# Editing a minibinder against an AbiEi antitoxin domain protein

The target is the AbiEi antitoxin C-terminal domain-containing protein from Arthrobacter.

Target sequence: MSISLEPAGILAPGGQFTLAELCAMRQDGVLAHVYGQAFRSIAEPETPALRAAALAVQVPAGLAERAVLGRSAAAWIYGCAPPPPVICLLIPREHRTSTLPPHSGCVLHEVRLDKYDVDRLGGAQVTCALRTAVDVATNETVDVAVPVLLALAGTAGLNCPLGRISAAISLVRHVPGKRRAQALVRSLLER

Starting binder: SYEEYLESVRRTYAQAKREIRRQLRAAGDDGDLRDRLRRAGRRRKEGLFRDFRRNLRAIEAAAQ

The two are predicted to dock like this:
Amino acid sequence: MSISLEPAGILAPGGQFTLAELCAMRQDGVLAHVYGQAFRSIAEPETPALRAAALAVQVPAGLAERAVLGRSAAAWIYGCAPPPPVICLLIPREHRTSTLPPHSGCVLHEVRLDKYDVDRLGGAQVTCALRTAVDVATNETVDVAVPVLLALAGTAGLNCPLGRISAAISLVRHVPGKRRAQALVRSLLER
Amino acid sequence: SYEEYLESVRRTYAQAKREIRRQLRAAGDDGDLRDRLRRAGRRRKEGLFRDFRRNLRAIEAAAQ
């Protein structure tokens, strides 16, 4: 996977500039930091596509084609969460189990993924807003999930109001945390 | 060549940075002048980076 200035507007070490050069350009006010070792020109808006590209350049090369950015990472991509402390990667269960290199900055979960659960943004695979909401509701603590779900539901263009999230959770099968997620979203609908 | 263009961009950017530093040293303790020089310097560096992106895209488009 090639990293360059042209795809999605992300700059990262290993392309045209070293990390030291990128940091110096940020100090000069020409670049802004996006995530980890990824930067953007100050002239480029920080869009969901750009955020997805920034995470993707930090995914181990062996996982780049198979892994899907999910949970808090996807929520951050959509502008609905703070930057995640680690990059959550989802991989379909039917694929062979993969291991992460030490200190990758990523975590890997083997999950069921429908083709409609995944969008492409910035050259990367990301769970769609509705699947992101379901995953956050079923996998994160209340303190994390509540603000993310409200932000996802309140963001124009994502088309995942709380009622839709509730319906989507009801259709999930064999997932721990389903009942707690249903109760959580119901309580948010009653506010 | 593409590599030669990238190296010329790096040299041009580094030269601009050195010139701005010389101007700031020459301004001494004049806070207003230093602020104007910093803003002008940032605009100059951003303009160079913007031109770099435009020219790189044009070179890549011509090669495709």

Every structure and binding outcome here is computed, and none is measured.

## p.Phe49Leu, p.Phe52Tyr, p.Arg53Gln and p.Glu60Leu

True or false: with these edits, the binder is predicted to bind less well than the starting design?

True, and the start remains the current lead. Its Phe49, on helix 2, sits against the target's Leu11, Met25, Val30, Leu31 and Ser41, while its Arg53 forms a salt bridge with target Glu44. The mutant cannot be placed reliably. A smaller leucine may underfill that mostly hydrophobic patch, but the four edits cannot be judged separately.

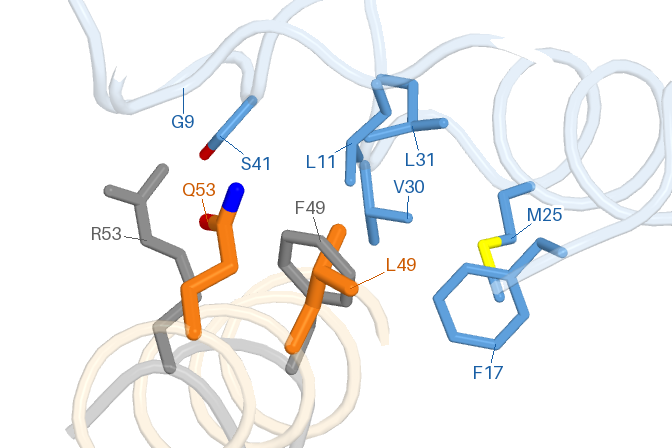
The edits p.Phe49Leu and p.Arg53Gln, with old side chains gray, new ones orange, and target residues, including Leu11, Met25 and Val30, blue. The close-ups each come from a single predicted structure, whose polar contacts are dashed; the text follows the consensus of the predictions, so the two can differ.

## p.Tyr13Phe, p.Glu46Arg, p.Phe52Trp and p.Leu56Ile

Is this set expected to strengthen binding?

No, it is predicted to weaken it. In the current lead, Tyr13 on helix 1 rests on target Met25 and Val30 and hydrogen-bonds to target Asp28. Phenylalanine lacks the hydroxyl for that bond. This is one possible cause, though the mutant's position is uncertain and the other edits alter side chains touching target Ile42, Phe17 and Leu5.

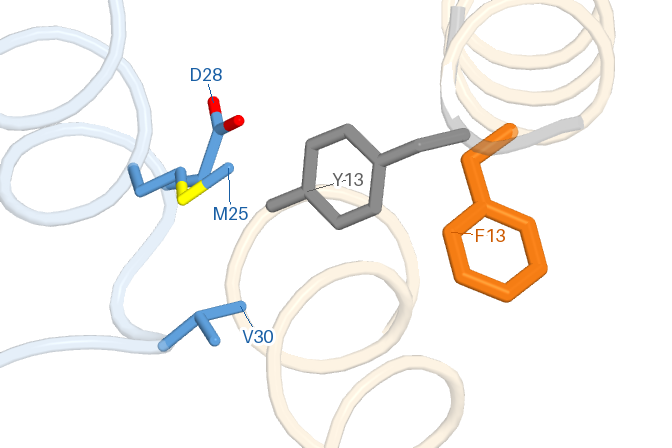
The edit p.Tyr13Phe, overlaid on the earlier pose, near target Met25, Asp28 and Val30.

## p.Arg10Gln and p.Glu46Asn

How would predicted binding shift if the binder took on this pair?

It would likely weaken. Binder Arg10 donates a hydrogen bond to the backbone of target Gln16, and binder Glu46 leans on target Ile42. Both replacements are shorter and may not reach their partners, although no dependable model of the complex shows which matters.

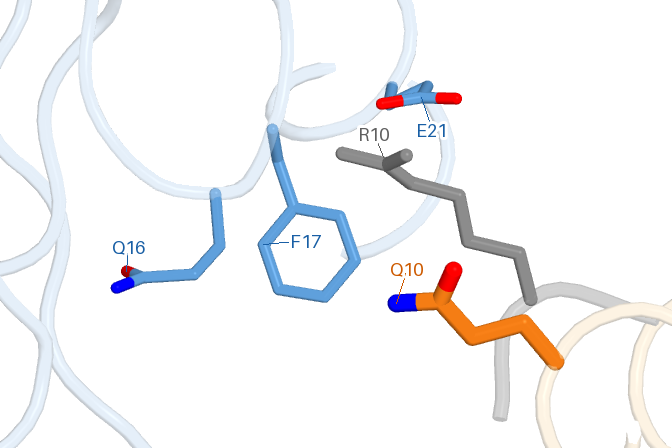
The edit p.Arg10Gln, superimposed on the earlier pose, with target Gln16, Phe17 and Glu21.

## p.Val9Phe

What effect does p.Val9Phe have on computed affinity for the target?

Predicted affinity increases greatly, and this mutant becomes the current lead. Val9 on binder helix 1 has no lasting contact with the target, whereas phenylalanine reaches target Phe17. The binder's Leu6 and Phe49 also gain contact with that ring, though its Leu56 leaves target Leu5. The larger side chain appears to complete a hydrophobic cluster, shielding nonpolar surface from water.

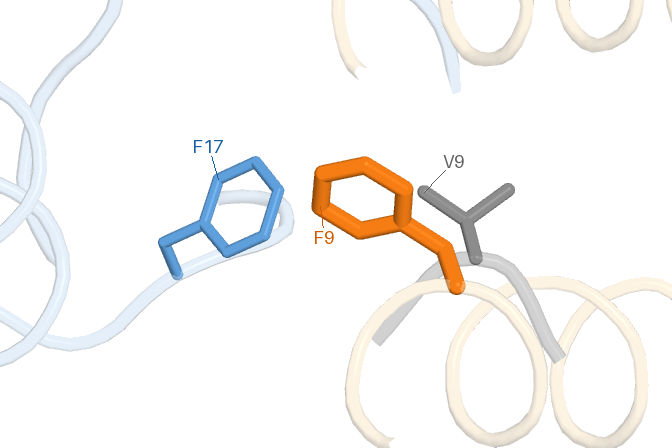
The edit p.Val9Phe beside target Phe17.

## p.Lys17His

Frankly, is p.Lys17His bad news for binding?

Yes, predicted binding suffers, so lysine stays. Binder Lys17 makes a salt bridge with target Asp28, which histidine only grazes. Histidine is shorter and mostly uncharged at neutral pH, so the lost charge pairing is the likely cause. A new contact between binder Arg42 and target Gly29 does not appear to compensate.

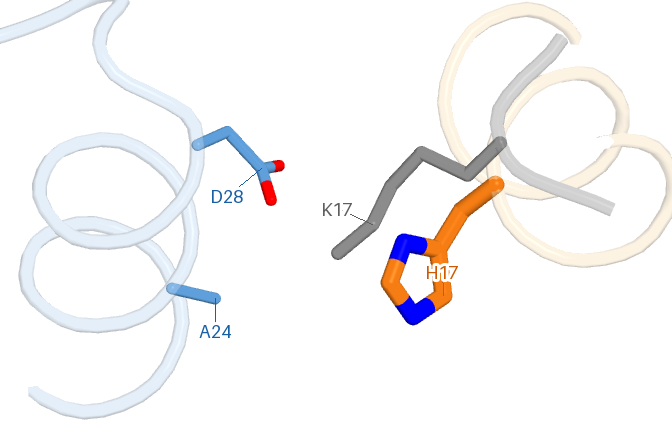
The edit p.Lys17His with target Ala24 and Asp28.

## p.Tyr2Ala and p.Glu46Gln

True or false: with these two edits, the binder is no longer expected to bind as well as the current lead?

False; it is predicted to bind far better, and both edits are carried forward. Binder Gln46 keeps glutamate's contact with target Ile42, adds target Val30, and hydrogen-bonds to the backbone of target Gly29. An amide can donate to a backbone carbonyl, which a charged carboxylate cannot.

Binder Tyr2 lies against target Ile3 and Gln16, while alanine merely brushes Ile3, and the binder's Glu3 and Leu6 now meet that isoleucine. The new hydrogen bond is a plausible explanation, but either edit could contribute.

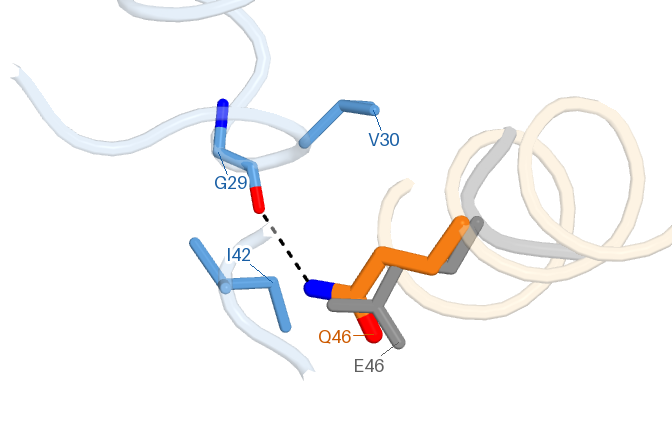
The edit p.Glu46Gln with target Gly29, Val30 and Ile42.

## p.Leu6Met, p.Arg10Tyr, p.Tyr13Phe and p.Arg57Met

Are these edits expected to tighten binding?

No, they are predicted to weaken it severely, and no clear bound arrangement emerges. In the current lead, Arg10 both bonds to the target's Gln16 backbone and pairs with target Glu21. The mutant gives up that charge, along with the binder's Tyr13 hydroxyl that meets target Asp28. These polar losses may be responsible, though the two methionines could also disturb packing.

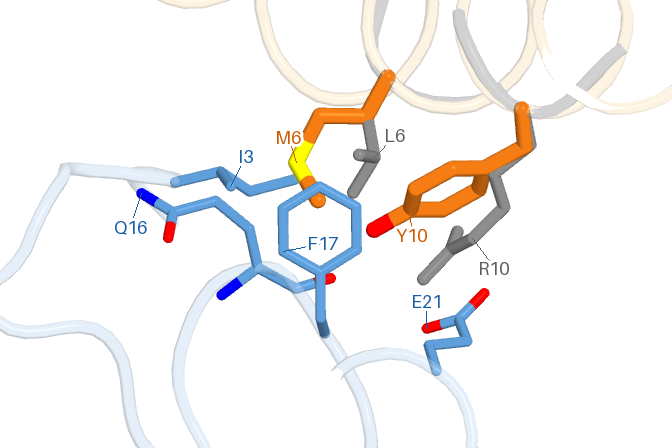
The edits p.Arg10Tyr and p.Leu6Met, overlaid on the earlier pose, with target Ile3, Gln16, Phe17 and Glu21.

## p.Ala2Leu, p.Glu3Gly, p.Arg10Met and p.Tyr13Arg

How would modelled binding move with this combination?

It would likely weaken a great deal. Methionine cannot reproduce binder Arg10's salt bridge to target Glu21, and arginine at binder position 13 puts a charge where a ring covers target Met25 and Val30. Glycine also tends to loosen helices. Any of these could matter, and the mutant's docking is too uncertain to tell.

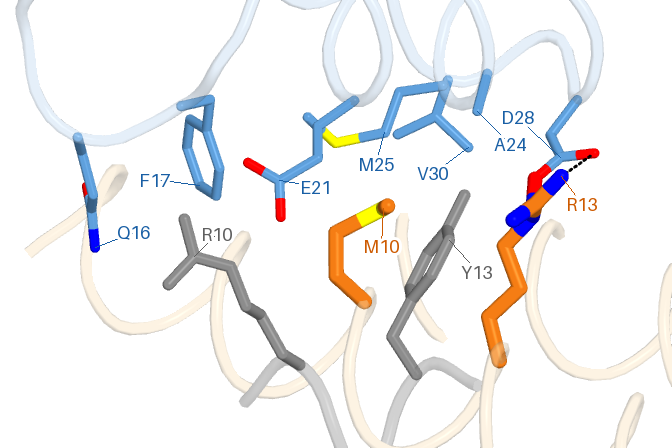
The edits p.Arg10Met and p.Tyr13Arg, with target residues including Gln16, Glu21, Met25 and Asp28.

## p.Phe9Trp, p.Lys17Arg, p.Phe49Glu and p.Arg57Leu

What do these edits do to predicted affinity?

Computed affinity decreases sharply. The current lead's Phe49 nestles among target Leu11, Phe17, Met25, Val30 and Leu31, and burying a glutamate among such oily side chains is costly. That makes p.Phe49Glu the main suspect, but the mutant yields no trustworthy complex, and tryptophan at binder position 9 might also crowd target Phe17.

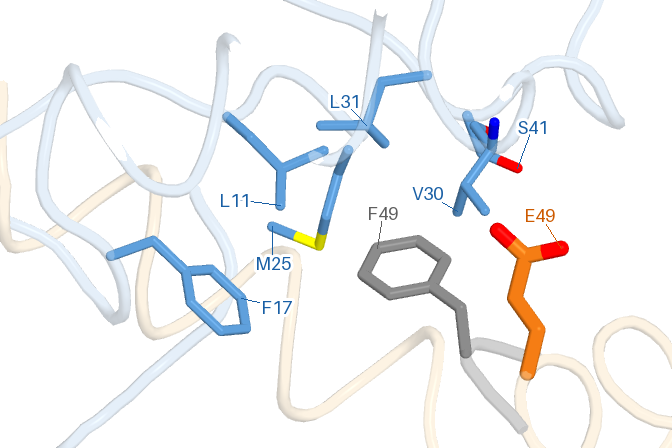
The edit p.Phe49Glu, set onto the earlier pose, among target Leu11, Phe17, Met25, Val30 and Leu31.

## p.Ala2Met and p.Phe52Tyr

Honestly, is this pair bad news for binding?

No, the prediction is neutral, and neither edit is kept. Binder Met2 settles against target Ile3, and binder Tyr52 retains the ring contact with target Phe17 while hydrogen-bonding to target Gln16. Meanwhile, binder Leu56 loses Gln16, and binder Glu60 loses its bond to the backbone of target Ser4. The gains and losses may cancel.

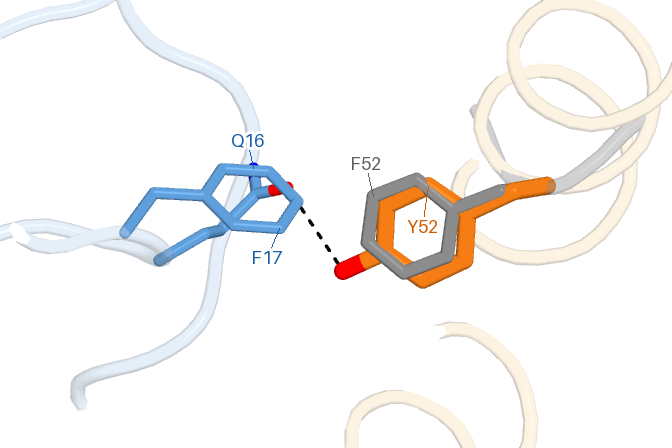
The edit p.Phe52Tyr with target Gln16 and Phe17.

## p.Gln23Glu

True or false: with p.Gln23Glu, the binder falls behind the current lead?

False; it is expected to bind about as well, and the current lead stands. Neither side chain at this helix 1 position consistently touches the target, which probably explains why the added charge matters little.

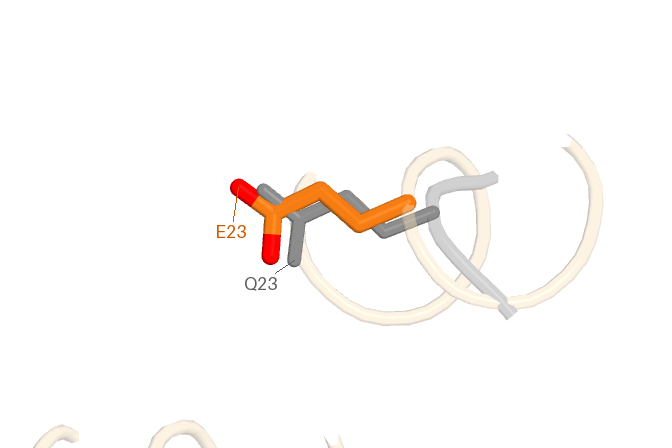
The edit p.Gln23Glu, with no target residue near enough to draw.

## p.Glu3Phe, p.Tyr13Glu, p.Phe52Ile and p.Leu56Tyr

Is this mutant predicted to bind more strongly?

No, it is expected to bind far more weakly. Glutamate in place of binder Tyr13 removes the ring from target Met25 and Val30 and could repel target Asp28. Isoleucine at binder position 52 also takes an aromatic partner from target Phe17. With four edits and no reliable placement, both explanations remain tentative.

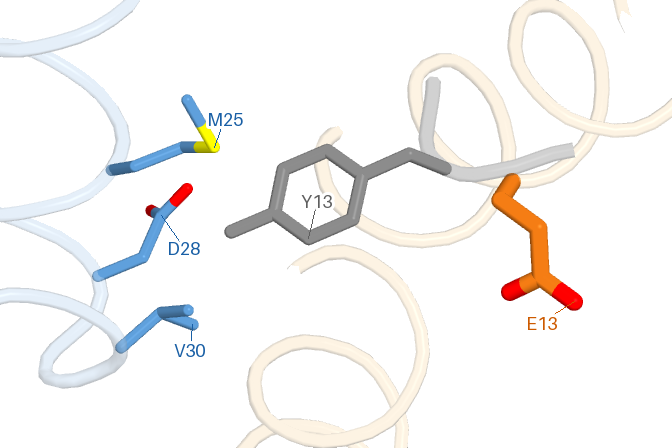
The edit p.Tyr13Glu, superimposed on the earlier pose, with target Met25, Asp28 and Val30.

## p.Glu3Ile, p.Tyr13Arg, p.Arg53Pro and p.Arg57Met

How would binding respond to these edits?

It is predicted to fall steeply, and the mutant has no well-defined place on the target. The binder again loses Tyr13's ring and hydroxyl. Its Arg53 and Arg57 both lie against target Leu5 in the current lead, and proline, lacking a backbone amide hydrogen, may kink helix 2 there. No single edit can be blamed.

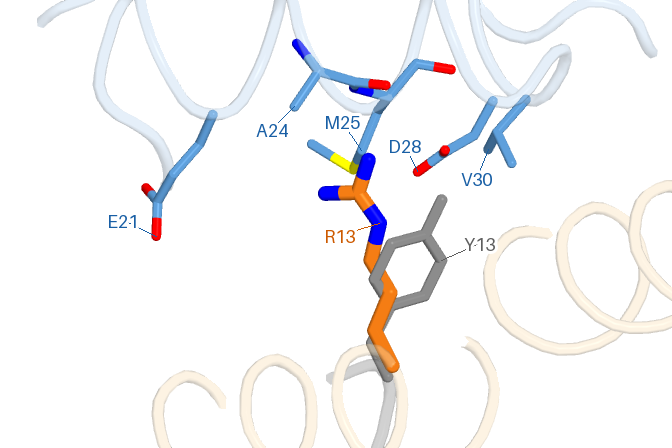
The edit p.Tyr13Arg, overlaid on the earlier pose, near target Glu21, Met25, Asp28 and Val30.

## p.Gln46Arg, p.Phe52Tyr, p.Arg53Met and p.Glu60Leu

What is the predicted effect of this set on affinity?

Modelled affinity increases, and the mutant becomes the current lead. Binder Arg46 preserves the bond to the target's Gly29 backbone and the contacts with its Val30 and Ile42. Binder Tyr52 adds a hydrogen bond to target Gln16. Binder Met53 only skims target Leu5, Leu11 and Gln16, while binder Leu60 trades glutamate's bond to target Ser4 for nonpolar contact with Leu5.

Since p.Phe52Tyr brings no predicted gain alongside p.Ala2Met, the benefit may come from the other edits or from the combination.

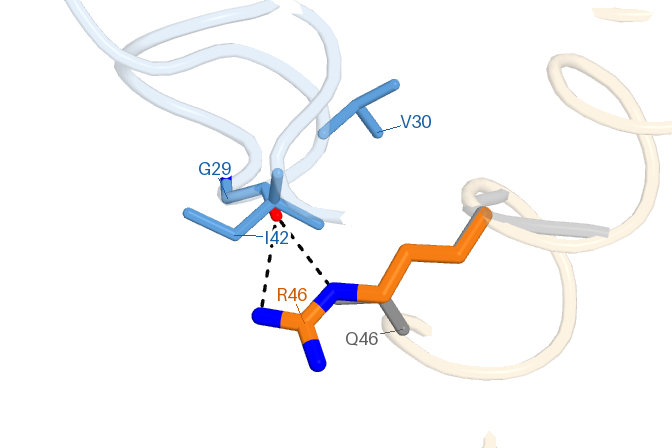
The edit p.Gln46Arg with target Gly29, Val30 and Ile42.

## p.Lys45Leu and p.Arg46Gln

Plainly put, are these edits bad news for binding?

No, predicted binding is about level, and the current lead is unchanged. Leucine at binder position 45 loses lysine's salt bridge to target Asp28 but still touches that residue. Binder Gln46 makes the same bond to target Gly29 as arginine. The lost bridge may be dispensable because binder Lys17 and Tyr13 still engage the aspartate, though the two edits could offset each other.

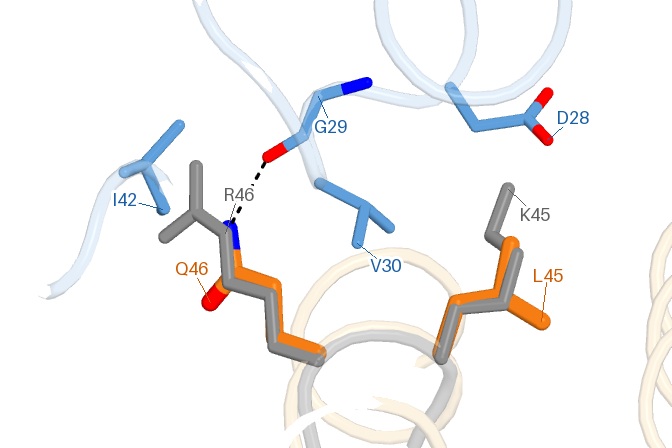
The edits p.Arg46Gln and p.Lys45Leu with target Asp28, Gly29, Val30 and Ile42.

## What does this target want from a binder?

The best design carries p.Tyr2Ala, p.Val9Phe, p.Glu46Arg, p.Phe52Tyr, p.Arg53Met and p.Glu60Leu. Its interface is confidently modelled, and it is predicted to bind far better than the start.

Final binder: SAEEYLESFRRTYAQAKREIRRQLRAAGDDGDLRDRLRRAGRRRKRGLFRDYMRNLRAILAAAQ

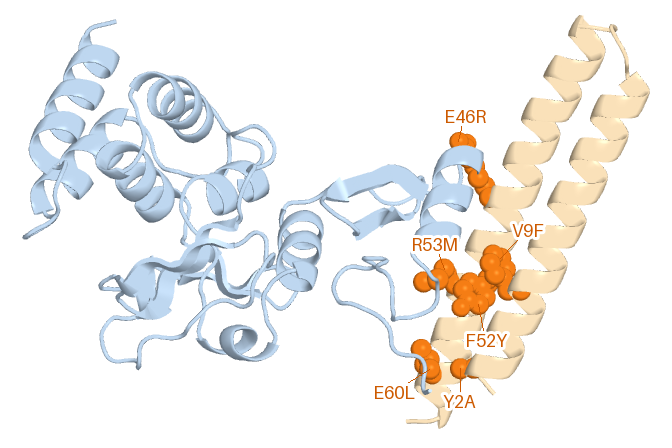
The whole final complex, with the target pale blue, the binder pale orange, and side chains that differ from the start as orange spheres.

The predictions favor an aromatic core, with binder Phe9, Phe49 and a phenylalanine or tyrosine at position 52 surrounding target Phe17. Binder Phe49 also covers the patch around target Met25 and Val30, but Phe9 is the only gain traced to a single edit.

Around that core, they favor binder Tyr13 and Lys17 facing target Asp28, and binder Arg10 facing target Gln16 and Glu21. Binder position 46 suits a long hydrogen-bond donor, glutamine or arginine, that reaches the target's Gly29 backbone. Leucine at binder position 60 may help by covering target Leu5, while binder positions 23 and 45 look more tolerant.

The predictions disfavor histidine at binder position 17. On the less direct evidence of combined edits, they also argue against replacing the binder's Arg10 or Tyr13, shrinking or charging its Phe49, and putting proline into helix 2.